Mutational analysis of an antibody Fv designed against a DUF370 protein

The target was a DUF370 domain-containing protein from Anaerobranca. Its site comprised a helical stretch of aromatic, amide and charged residues, together with neighbouring strands and lysine-rich loops. All structures and binding effects were predicted by computation, and none was measured.

Target sequence: MVLHLGNLVIISSKKLIGIFDYNLFKKNGKEELYNFINYSKKKIIKVDEEAKIKSLIVTDNEIYLSPIATTTLKKRIEKNIY

Starting antibody Fv: VH: QVQLVQSGAEVKKPGASVKVSCKASGYGFTKASFHWVRQAPGQGLEWMGYISLLLQKTEYNQKFKDRVTMTRDTSTSTVYMELSSLRSEDTAVYYCARHDAGPENSQYWGQGTLVTVSS VL: DVVMTQSPLSLPVTLGQPASISCRSSQSLVDFFGNNLLHWFQQRPGQSPRRLIYKASNRSSGVPDRFSGSGSGTDFTLKISRVEAEDVGVYYCSQDRRLPITFGGGTKVEIK

Backbone model:
Amino acid sequence: MVLHLGNLVIISSKKLIGIFDYNLFKKNGKEELYNFINYSKKKIIKVDEEAKIKSLIVTDNEIYLSPIATTTLKKRIEKNIY
Amino acid sequence: QVQLVQSGAEVKKPGASVKVSCKASGYGFTKASFHWVRQAPGQGLEWMGYISLLLQKTEYNQKFKDRVTMTRDTSTSTVYMELSSLRSEDTAVYYCARHDAGPENSQYWGQGTLVTVSS
Amino acid sequence: DVVMTQSPLSLPVTLGQPASISCRSSQSLVDFFGNNLLHWFQQRPGQSPRRLIYKASNRSSGVPDRFSGSGSGTDFTLKISRVEAEDVGVYYCSQDRRLPITFGGGTKVEIK
């Protein structure tokens, strides 16, 4: 099963560890998101270079910065699971 | 190989401004984060701020917020730090440092730029 | 601001012997994800700083394995298992858990 992250970027949903709302971290910490991304040993993939980032998608080996809202991604995952 | 080359030494009078450049060679400029750190003669390190091109985010040390501006020019792969209303205590070596997220988690430092503020 | 306190300020060492540098922060450096946002830098005489260790214990690429970092929360240690002549310089700890990013005052390592 696959999950579309925008701009023709697709991942296997079986590799998914977590999906995070980009704005969740603004309320609880000023640098936690920056530091998580900045010091990650995972490959960082910006799905759309020009679009506003709305979600982080964490897999075993990658972090995707996606313009797709987490609510939309959640619905896509639920649609693909029967 | 990524290298950071900074602009040359400058001598300024109190009240003037200085703009230091940091040119990055190599791949990945728009996915990098750049920090500016200064070191007064014989002293330790002082963080001035960062500009993250990856996250399109800029943060300044409040000590300098009204006097410091950090900008970029993607066409030349260059970041800039401008410090205004210079004082004698701003005499220091100014370093740019680049951080690349990812498996290597690489970090690179420029050679430093001496800014001397004297009457 | 998070205050970073290093000890000792000066560390004379004998070649081939171990060295240890302490860093204490005024606040916990543990973030939401459980990472210790404490980093170690080396500045050799006349050179730019370079990062040795990030997130308390991860060696940067190209850093010899004689350098290791440990600790958590507010107490951190940098160790050099066998000091070499090129290890002379000033060592700084730094935190970026909270803005502004702050550095310790430095530890000057010299060969005695």
């Amino acid at each position: 099963m696959v999950l579309h992250l925008g701009n023709l970027v697709i991942i296997s949903s079986k590799k998914l560890i977590g999906i995070f709302d980009y704005n969740l971290f603004k309320k609880n910490g000023k640098e936690e998101l920056y530091n998580f991304i900045n010091y990650s040993k995972k490959k960082i993939i910006k799905v759309d270079e020009e679009a506003k980032i709305k979600s982080l998608i964490v897999t075993d080996n990658e972090i995707y910065l996606s313009p797709i809202a987490t609510t939309t991604l959640k619905k896509r995952i639920e649609k693909n699971i029967y | 190989q990524v290298q950071l080359v900074q602009s040359g030494a400058e001598v300024k009078k109190p009240g003037a401004s200085v703009k230091v450049s940091c040119k990055a060679s190599g791949y990945g400029f728009t996915k990098a984060s750049f920090h500016w750190v200064r070191q007064a003669p014989g002293q330790g390190l002082e963080w001035m701020g960062y500009i993250s091109l990856l996250l399109q985010k800029t943060e300044y040390n409040q000590k300098f917020k009204d006097r410091v501006t950090m900008t970029r020019d993607t066409s030349t792969s260059t970041v800039y730090m401008e410090l205004s209303s210079l004082r004698s205590e701003d005499t220091a070596v100014y370093y740019c440092a680049r951080h690349d997220a990812g498996p290597e988690n690489s970090q690179y430092w420029g050679q430093g730029t001496l800014v001397t503020v004297s009457s | 601001d998070v205050v970073m306190t290093q000890s000792p300020l000066s560390l004379p060492v004998t070649l081939g012997q171990p060295a240890s540098i302490s860093c204490r922060s005024s606040q916990s450096l543990v973030d939401f994800f459980g990472n210790n946002l404490l980093h170690w830098f080396q500045q050799r005489p006349g050179q730019s700083p370079r990062r040795l260790i990030y997130k308390a214990s991860n060696r940067s690429s190209g850093v010899p394995d004689r350098f290791s970092g440990s600790g958590s929360g507010t107490d951190f240690t940098l160790k050099i298992s066998r000091v070499e002549a090129e290890d002379v310089g000033v060592y700084y700890c730094s935190q970026d858990r909270r803005l502004p990013i702050t550095f310790g005052g430095g530890t000057k390592v010299e060969i005695k």

Residues were numbered sequentially along each chain, not by an antibody convention. In the starting model, the heavy chain met target Tyr34, Ile37 and Asn38, while the light chain surrounded target Tyr39 and reached Glu31 and Glu32. Each step mutated the template, meaning the best design up to that point, and was compared with it.

1. Heavy-chain L55F and A101Y placed aromatic rings in CDR-H2 and CDR-H3. Leu55 had packed on target Tyr34 and Ile37, and Ala101 on target Asn38. The pair was flagged as probably binding far more loosely than the template. No reliable complex emerged; crowding by either larger side chain was a plausible cause, but the two could not be separated.

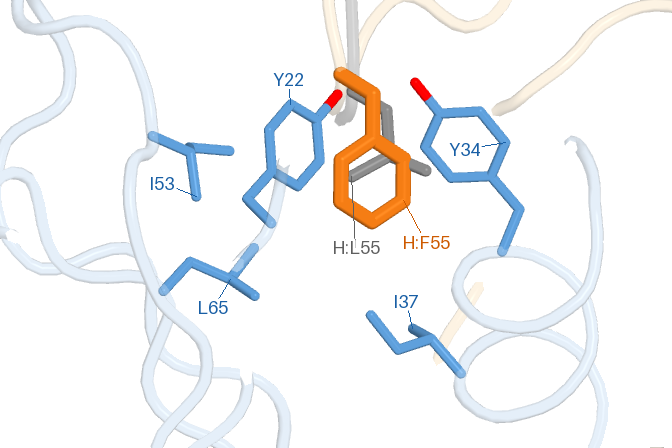
Heavy-chain L55F, with the old side chain in gray, the new one in orange, and target residues including Tyr34 and Ile37 in blue. Each close-up shows one of several predicted models, with close polar atoms joined by dashes; only those that persist from model to model count as bonds in the text.

2. Heavy-chain S52K (CDR-H2) was combined with H99Y (CDR-H3). Ser52 had only grazed target Tyr34, whereas His99 had packed on target Asn38 and Tyr39 and hydrogen-bonded to the Asn38 backbone. Here the mutations greatly lowered predicted binding. The variant could not be placed with confidence, so the added bulk at either position remained only a possible explanation.

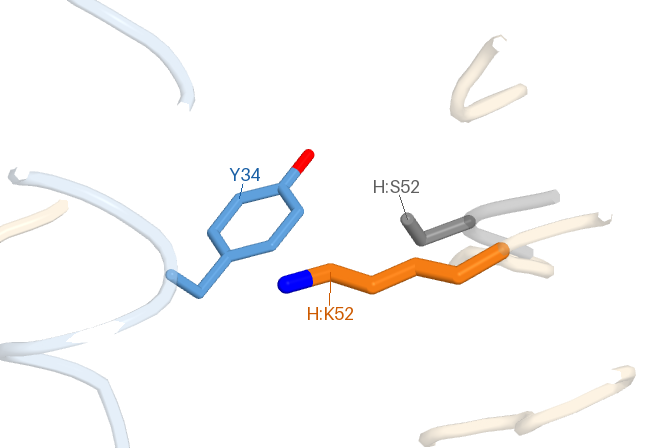
Heavy-chain S52K beside target Tyr34, with the variant superimposed on the template's pose.

3. Light-chain F32V altered a CDR-L1 residue that had rested against target Glu32 and hydrogen-bonded to it through the binder's backbone. Our model estimated that the mutation sharply diminished binding. The binding geometry was left uncertain. Valine may have surrendered the ring's packing while offering nothing polar to the glutamate.

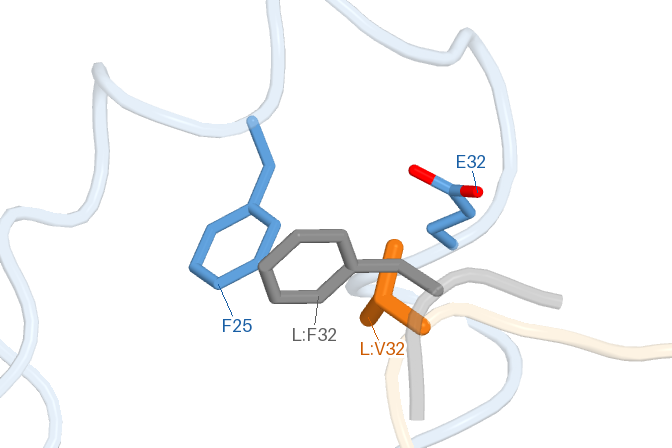
Light-chain F32V overlaid on the template's pose, with target Phe25 and Glu32.

4. Heavy-chain S52T added a methyl group to the serine at the edge of target Tyr34. The prediction flagged this variant as probably a much looser binder than the template. No dependable contacts could be assigned. Together with the lysine of step 2, the result suggested that this position had little room for anything larger than serine.

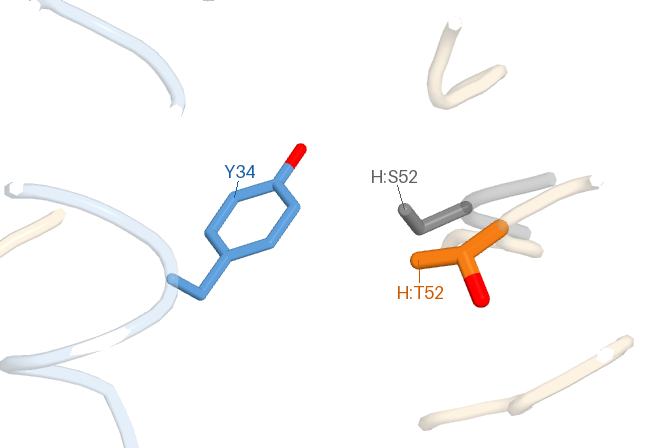
Heavy-chain S52T near target Tyr34, shown in the template's pose.

5. Light-chain F32S replaced the ring that had lain against target Glu32 with a small hydroxyl side chain. Here the mutation raised predicted binding, and the variant became the template. Ser32 hydrogen-bonded to target Glu32, and the contrast with valine suggested that polarity mattered more than simply reducing size. Elsewhere, heavy-chain Thr30 and Pro103 reached target Lys46 and Lys42, respectively, while heavy-chain Ser33 and Asn105 gave up contacts, so a wider adjustment may have contributed.

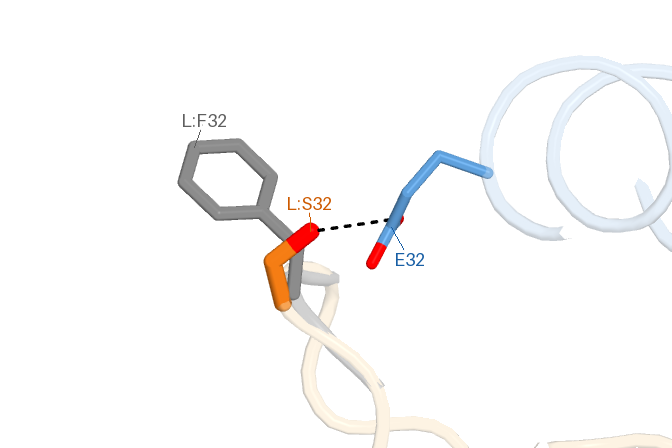
Light-chain F32S and target Glu32, with the previous binder superimposed on the new pose.

6. Heavy-chain G102R (CDR-H3) and light-chain L99D (CDR-L3) each introduced a charge. Gly102 had lightly brushed target Ser40, Lys42 and Ile44, and Leu99 had packed on target Glu31. Our model estimated that the pair severely diminished binding. It yielded no trustworthy arrangement of the complex. Either mutation could have caused repulsion, with arginine near target Lys42 and aspartate near target Glu31.

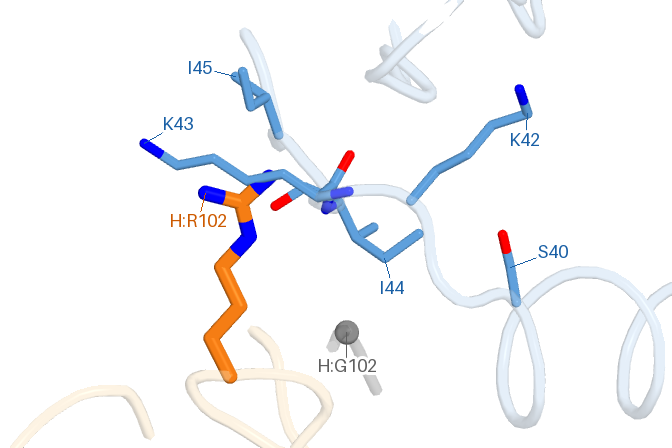
Heavy-chain G102R overlaid on the template's pose, near target Ser40, Lys42 and Ile44.

7. Light-chain L99Q exchanged the leucine against target Glu31 for a neutral amide. It was flagged as probably binding more tightly than the template and was carried forward. Gln99 packed on target Lys30 and Glu31, and its backbone hydrogen-bonded to Glu31. An uncharged polar side chain plausibly suited these oppositely charged neighbours. Hydrogen bonds also appeared from the heavy-chain Gln56 backbone to target Lys26 and from heavy-chain His99 to target Tyr34.

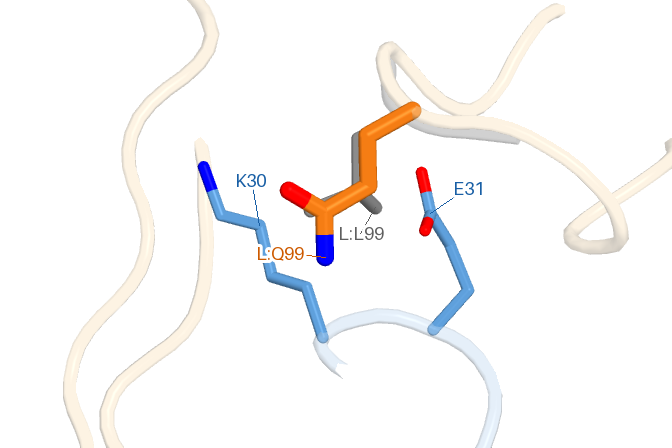
Light-chain L99Q with target Lys30 and Glu31.

8. Heavy-chain L55Y enlarged the leucine that had packed on target Tyr34 and Ile37, its backbone bonded to target Tyr22. Here the mutation lowered predicted binding. Tyr55 kept those contacts and added hydrogen bonds to target Asn38 and the Tyr34 backbone. However, heavy-chain His35 lost its hold on target Tyr34, and heavy-chain Lys31 lost its salt bridge to target Glu49. The ring seemed to fit only at its neighbours' expense, a reading compatible with the phenylalanine of step 1.

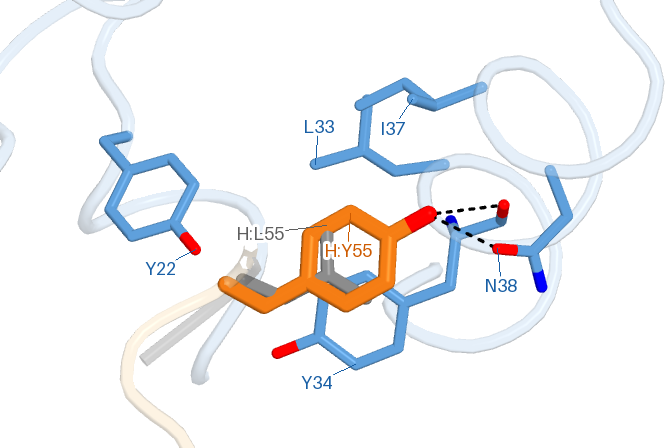
Heavy-chain L55Y among target Tyr22, Tyr34, Ile37 and Asn38.

9. Heavy-chain T30S and K31R were conservative mutations in CDR-H1. Thr30 had hydrogen-bonded to target Glu49 and, through its backbone, to target Lys46, while Lys31 had formed a salt bridge with Glu49. Our model estimated that binding was essentially unchanged, and the template was retained. Ser30 preserved the threonine's bonds, but Arg31 scarcely reached the glutamate, hinting that the salt bridge contributed little.

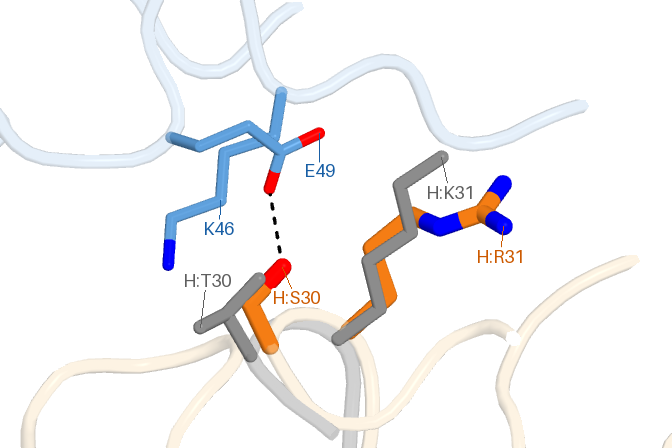
Heavy-chain T30S and K31R with target Lys46 and Glu49.

10. Heavy-chain Y50H (CDR-H2) and light-chain F33M (CDR-L1) replaced rings that had packed on target Tyr34 and Phe36, respectively. The pair was flagged as probably binding more loosely than the template. Both new residues kept their partners, but hydrogen bonds disappeared from heavy-chain Gln56 to target Lys26 and Ile53, and from heavy-chain His99 to target Tyr34. One or both original rings may have helped to seat the surrounding loops.

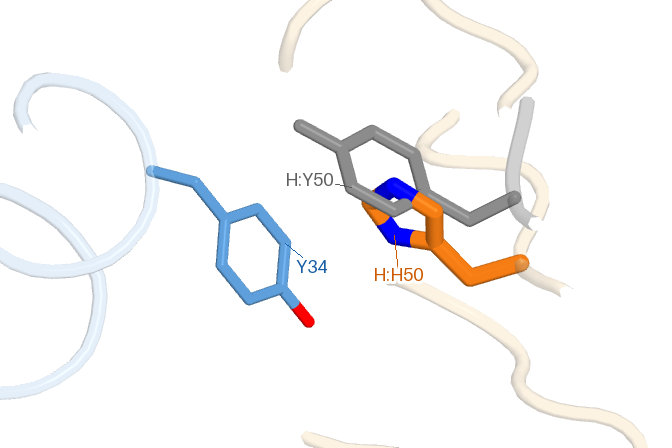
Heavy-chain Y50H beside target Tyr34.

11. Light-chain Q99K put a positive charge where glutamine had contacted target Lys30 and Glu31. Here the mutation reduced computed binding. Lys99 kept the backbone bond to target Glu31 but now packed on target Tyr34, which lost its bond to heavy-chain His99 and gained one to light-chain Asp96. Repulsion from target Lys30 may have redirected the lysine, and a new salt bridge between light-chain Arg98 and target Glu31 evidently did not compensate.

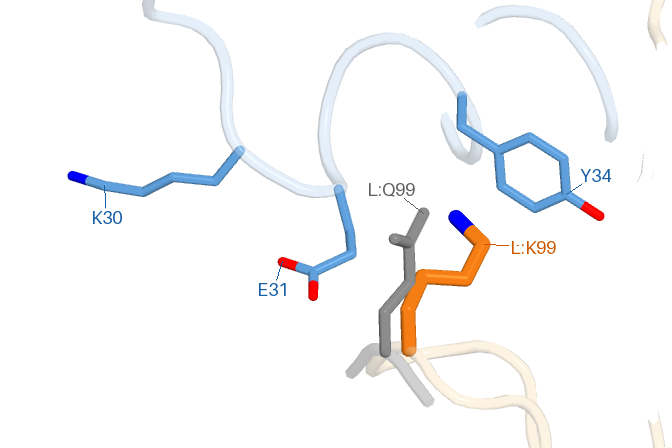
Light-chain Q99K with target Lys30, Glu31 and Tyr34.

12. Heavy-chain L53D and L54T made CDR-H2 more polar. The Leu53 backbone had bonded to target Lys46, and Leu54 had packed on target Ile44 and Leu65. Our model estimated that the mutations diminished binding. Asp53 kept the backbone bond, but Thr54 made only glancing contacts, and the heavy chain lost other links to target Lys26, Lys46 and Glu49. Poorer coverage of the hydrophobic strand residues was a likely cause, although neither mutation was tried alone.

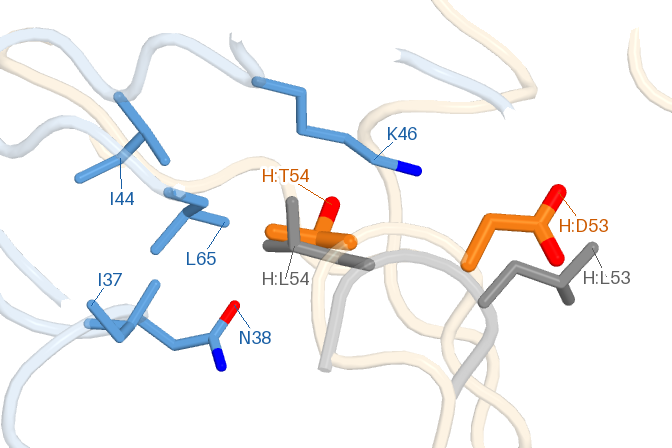
Heavy-chain L53D and L54T near target Ile37, Ile44, Lys46 and Leu65.

13. Heavy-chain H99Q replaced the histidine that had bonded to target Tyr34 and packed on Tyr34, Asn38 and Tyr39. The variant was flagged as probably a tighter binder and became the template. Gln99 packed on and hydrogen-bonded to target Asn38, while heavy-chain Gly102 gained a backbone-to-backbone bond with the same residue. A flexible amide, able both to donate and to accept hydrogen bonds, may have matched the asparagine better than a ring.

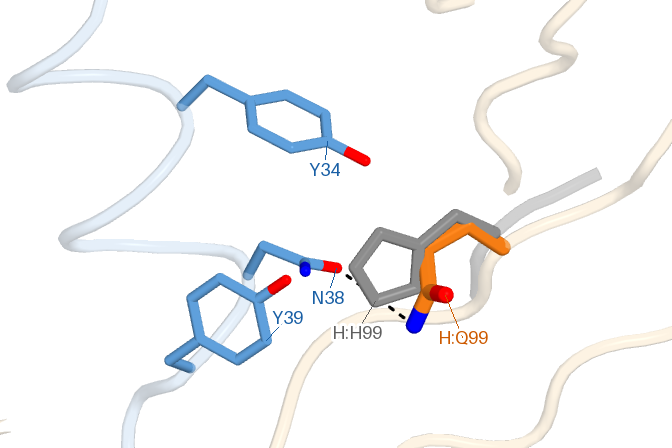
Heavy-chain H99Q with target Tyr34, Asn38 and Tyr39.

14. Heavy-chain K31S and K57M removed positive charges from CDR-H1 and CDR-H2. Lys31 had paired with target Glu49, and Lys57 had packed on target Lys26 and bonded to the backbone of target Gly29 and Lys30. Here the mutations raised predicted binding, and both were carried forward. Ser31 hydrogen-bonded to target Glu49, Met57 lay against target Lys26 and Lys30, and light-chain Arg98 gained a salt bridge to target Glu31. Less positive charge facing a lysine-rich surface may have helped, though neither mutation could be credited separately.

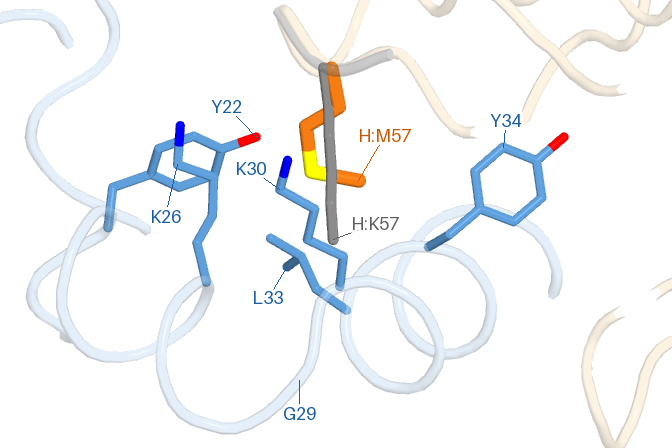
Heavy-chain K57M among target residues including Lys26, Gly29 and Lys30.

15. Heavy-chain T58V swapped a hydroxyl for a methyl group on a CDR-H2 residue in marginal contact with target Lys30. Our model estimated that binding did not appreciably change, so the template stood. Val58 remained just as peripheral, suggesting that the hydroxyl had done little at the interface.

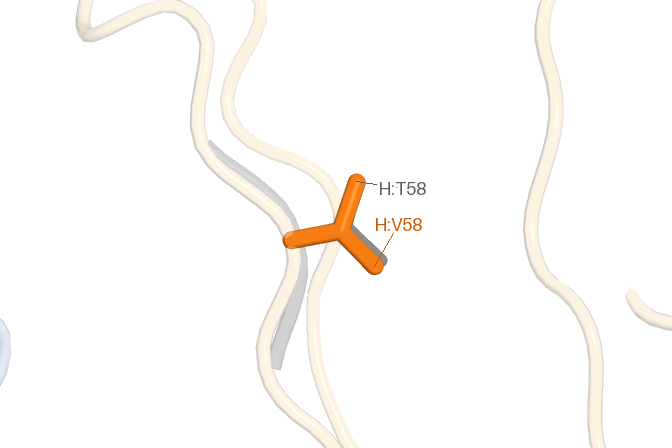
Heavy-chain T58V, with no target residue near enough to be drawn.

16. Light-chain L37V shortened a CDR-L1 side chain that had packed on target Asn35 and Tyr39. It was flagged as probably binding more loosely than the template. Val37 only skimmed target Asn35 and no longer packed on Tyr39, and heavy-chain Gln99 lost its bond to target Asn38. Leucine's reach appeared necessary to complete the pocket around the tyrosine.

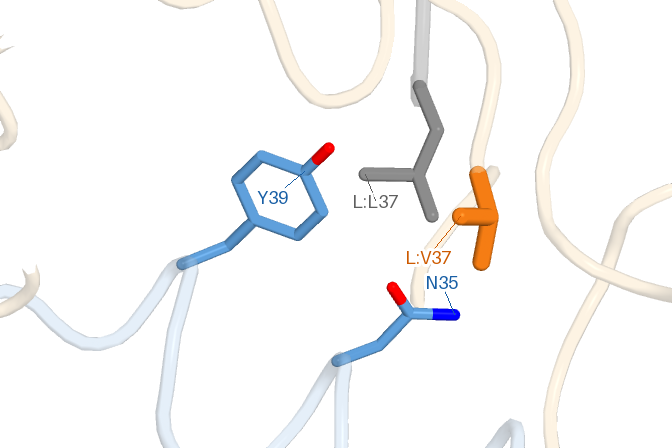
Light-chain L37V with target Asn35 and Tyr39.

17. Heavy-chain T58W introduced a large ring in place of the threonine at the fringe of target Lys30. Here the mutation kept predicted binding about steady and was not adopted. The Trp58 backbone bonded to target Lys30, and heavy-chain Met57 gained packing on target Tyr34. As with valine, the side chain apparently lay too far from the target to matter.

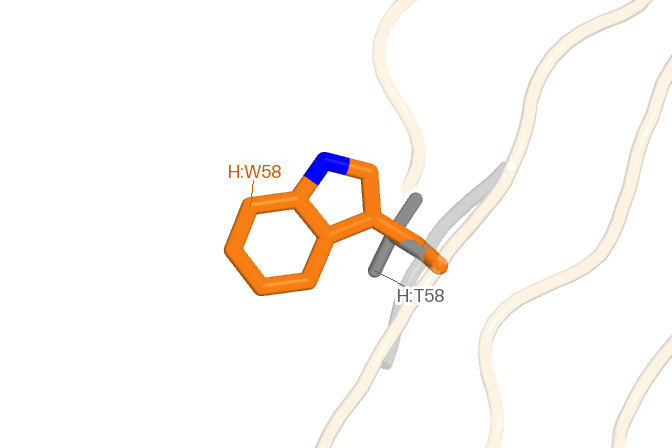
Heavy-chain T58W, with no target residue within drawing distance.

The best design was the one obtained in step 14, which carried light-chain F32S and L99Q and heavy-chain K31S, K57M and H99Q. It was predicted to bind far better than the starting antibody, and its interface was modelled with confidence.

Final antibody Fv: VH: QVQLVQSGAEVKKPGASVKVSCKASGYGFTSASFHWVRQAPGQGLEWMGYISLLLQMTEYNQKFKDRVTMTRDTSTSTVYMELSSLRSEDTAVYYCARQDAGPENSQYWGQGTLVTVSS VL: DVVMTQSPLSLPVTLGQPASISCRSSQSLVDSFGNNLLHWFQQRPGQSPRRLIYKASNRSSGVPDRFSGSGSGTDFTLKISRVEAEDVGVYYCSQDRRQPITFGGGTKVEIK

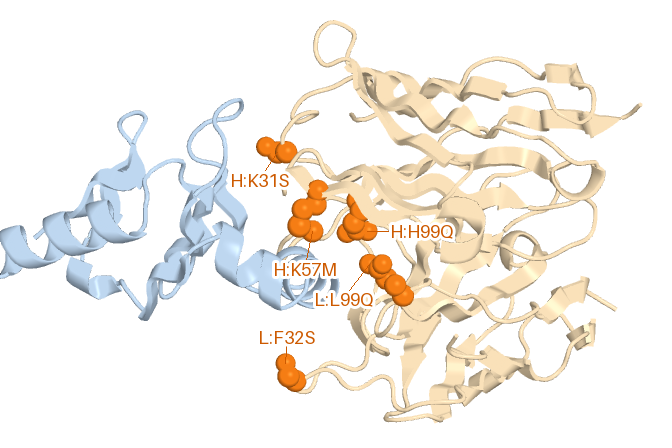
The final complex, with the target in pale blue, the binder in pale orange and the side chains that differ from the start as orange spheres.

Overall, the predictions favored a closely fitted core around target Tyr34 and Tyr39. Light-chain Leu37, His39, Tyr54, Lys55 and Asp96 enclosed target Tyr39, while heavy-chain His35, Tyr50 and Leu55 held target Tyr34. Alongside, heavy-chain Leu54 covered target Ile44 and Leu65, and light-chain Phe33 met target Phe36. Single mutations supported leucine at light-chain 37 and heavy-chain 55, and a small serine at heavy-chain 52. The case for keeping heavy-chain Tyr50, Leu54, Ala101 and Gly102 and light-chain Phe33 rested only on paired mutations.

Around this core, the predictions favored neutral side chains: serine at light-chain 32 near target Glu32, glutamine at light-chain 99 against target Glu31, and glutamine at heavy-chain 99 against target Asn38. Heavy-chain Ser31 and Met57 were jointly preferred to lysines, whereas heavy-chain 58 tolerated both replacements tried. The changes to avoid were enlarging heavy-chain 52 or 55, shortening the packing leucines, placing valine at light-chain 32 and putting a charge at light-chain 99. An added salt bridge was not enough by itself, since one between heavy-chain Glu59 and target Lys30 recurred in variants predicted to bind more weakly. The favored designs kept the core packing and met the charged rim with uncharged, mostly polar replacements.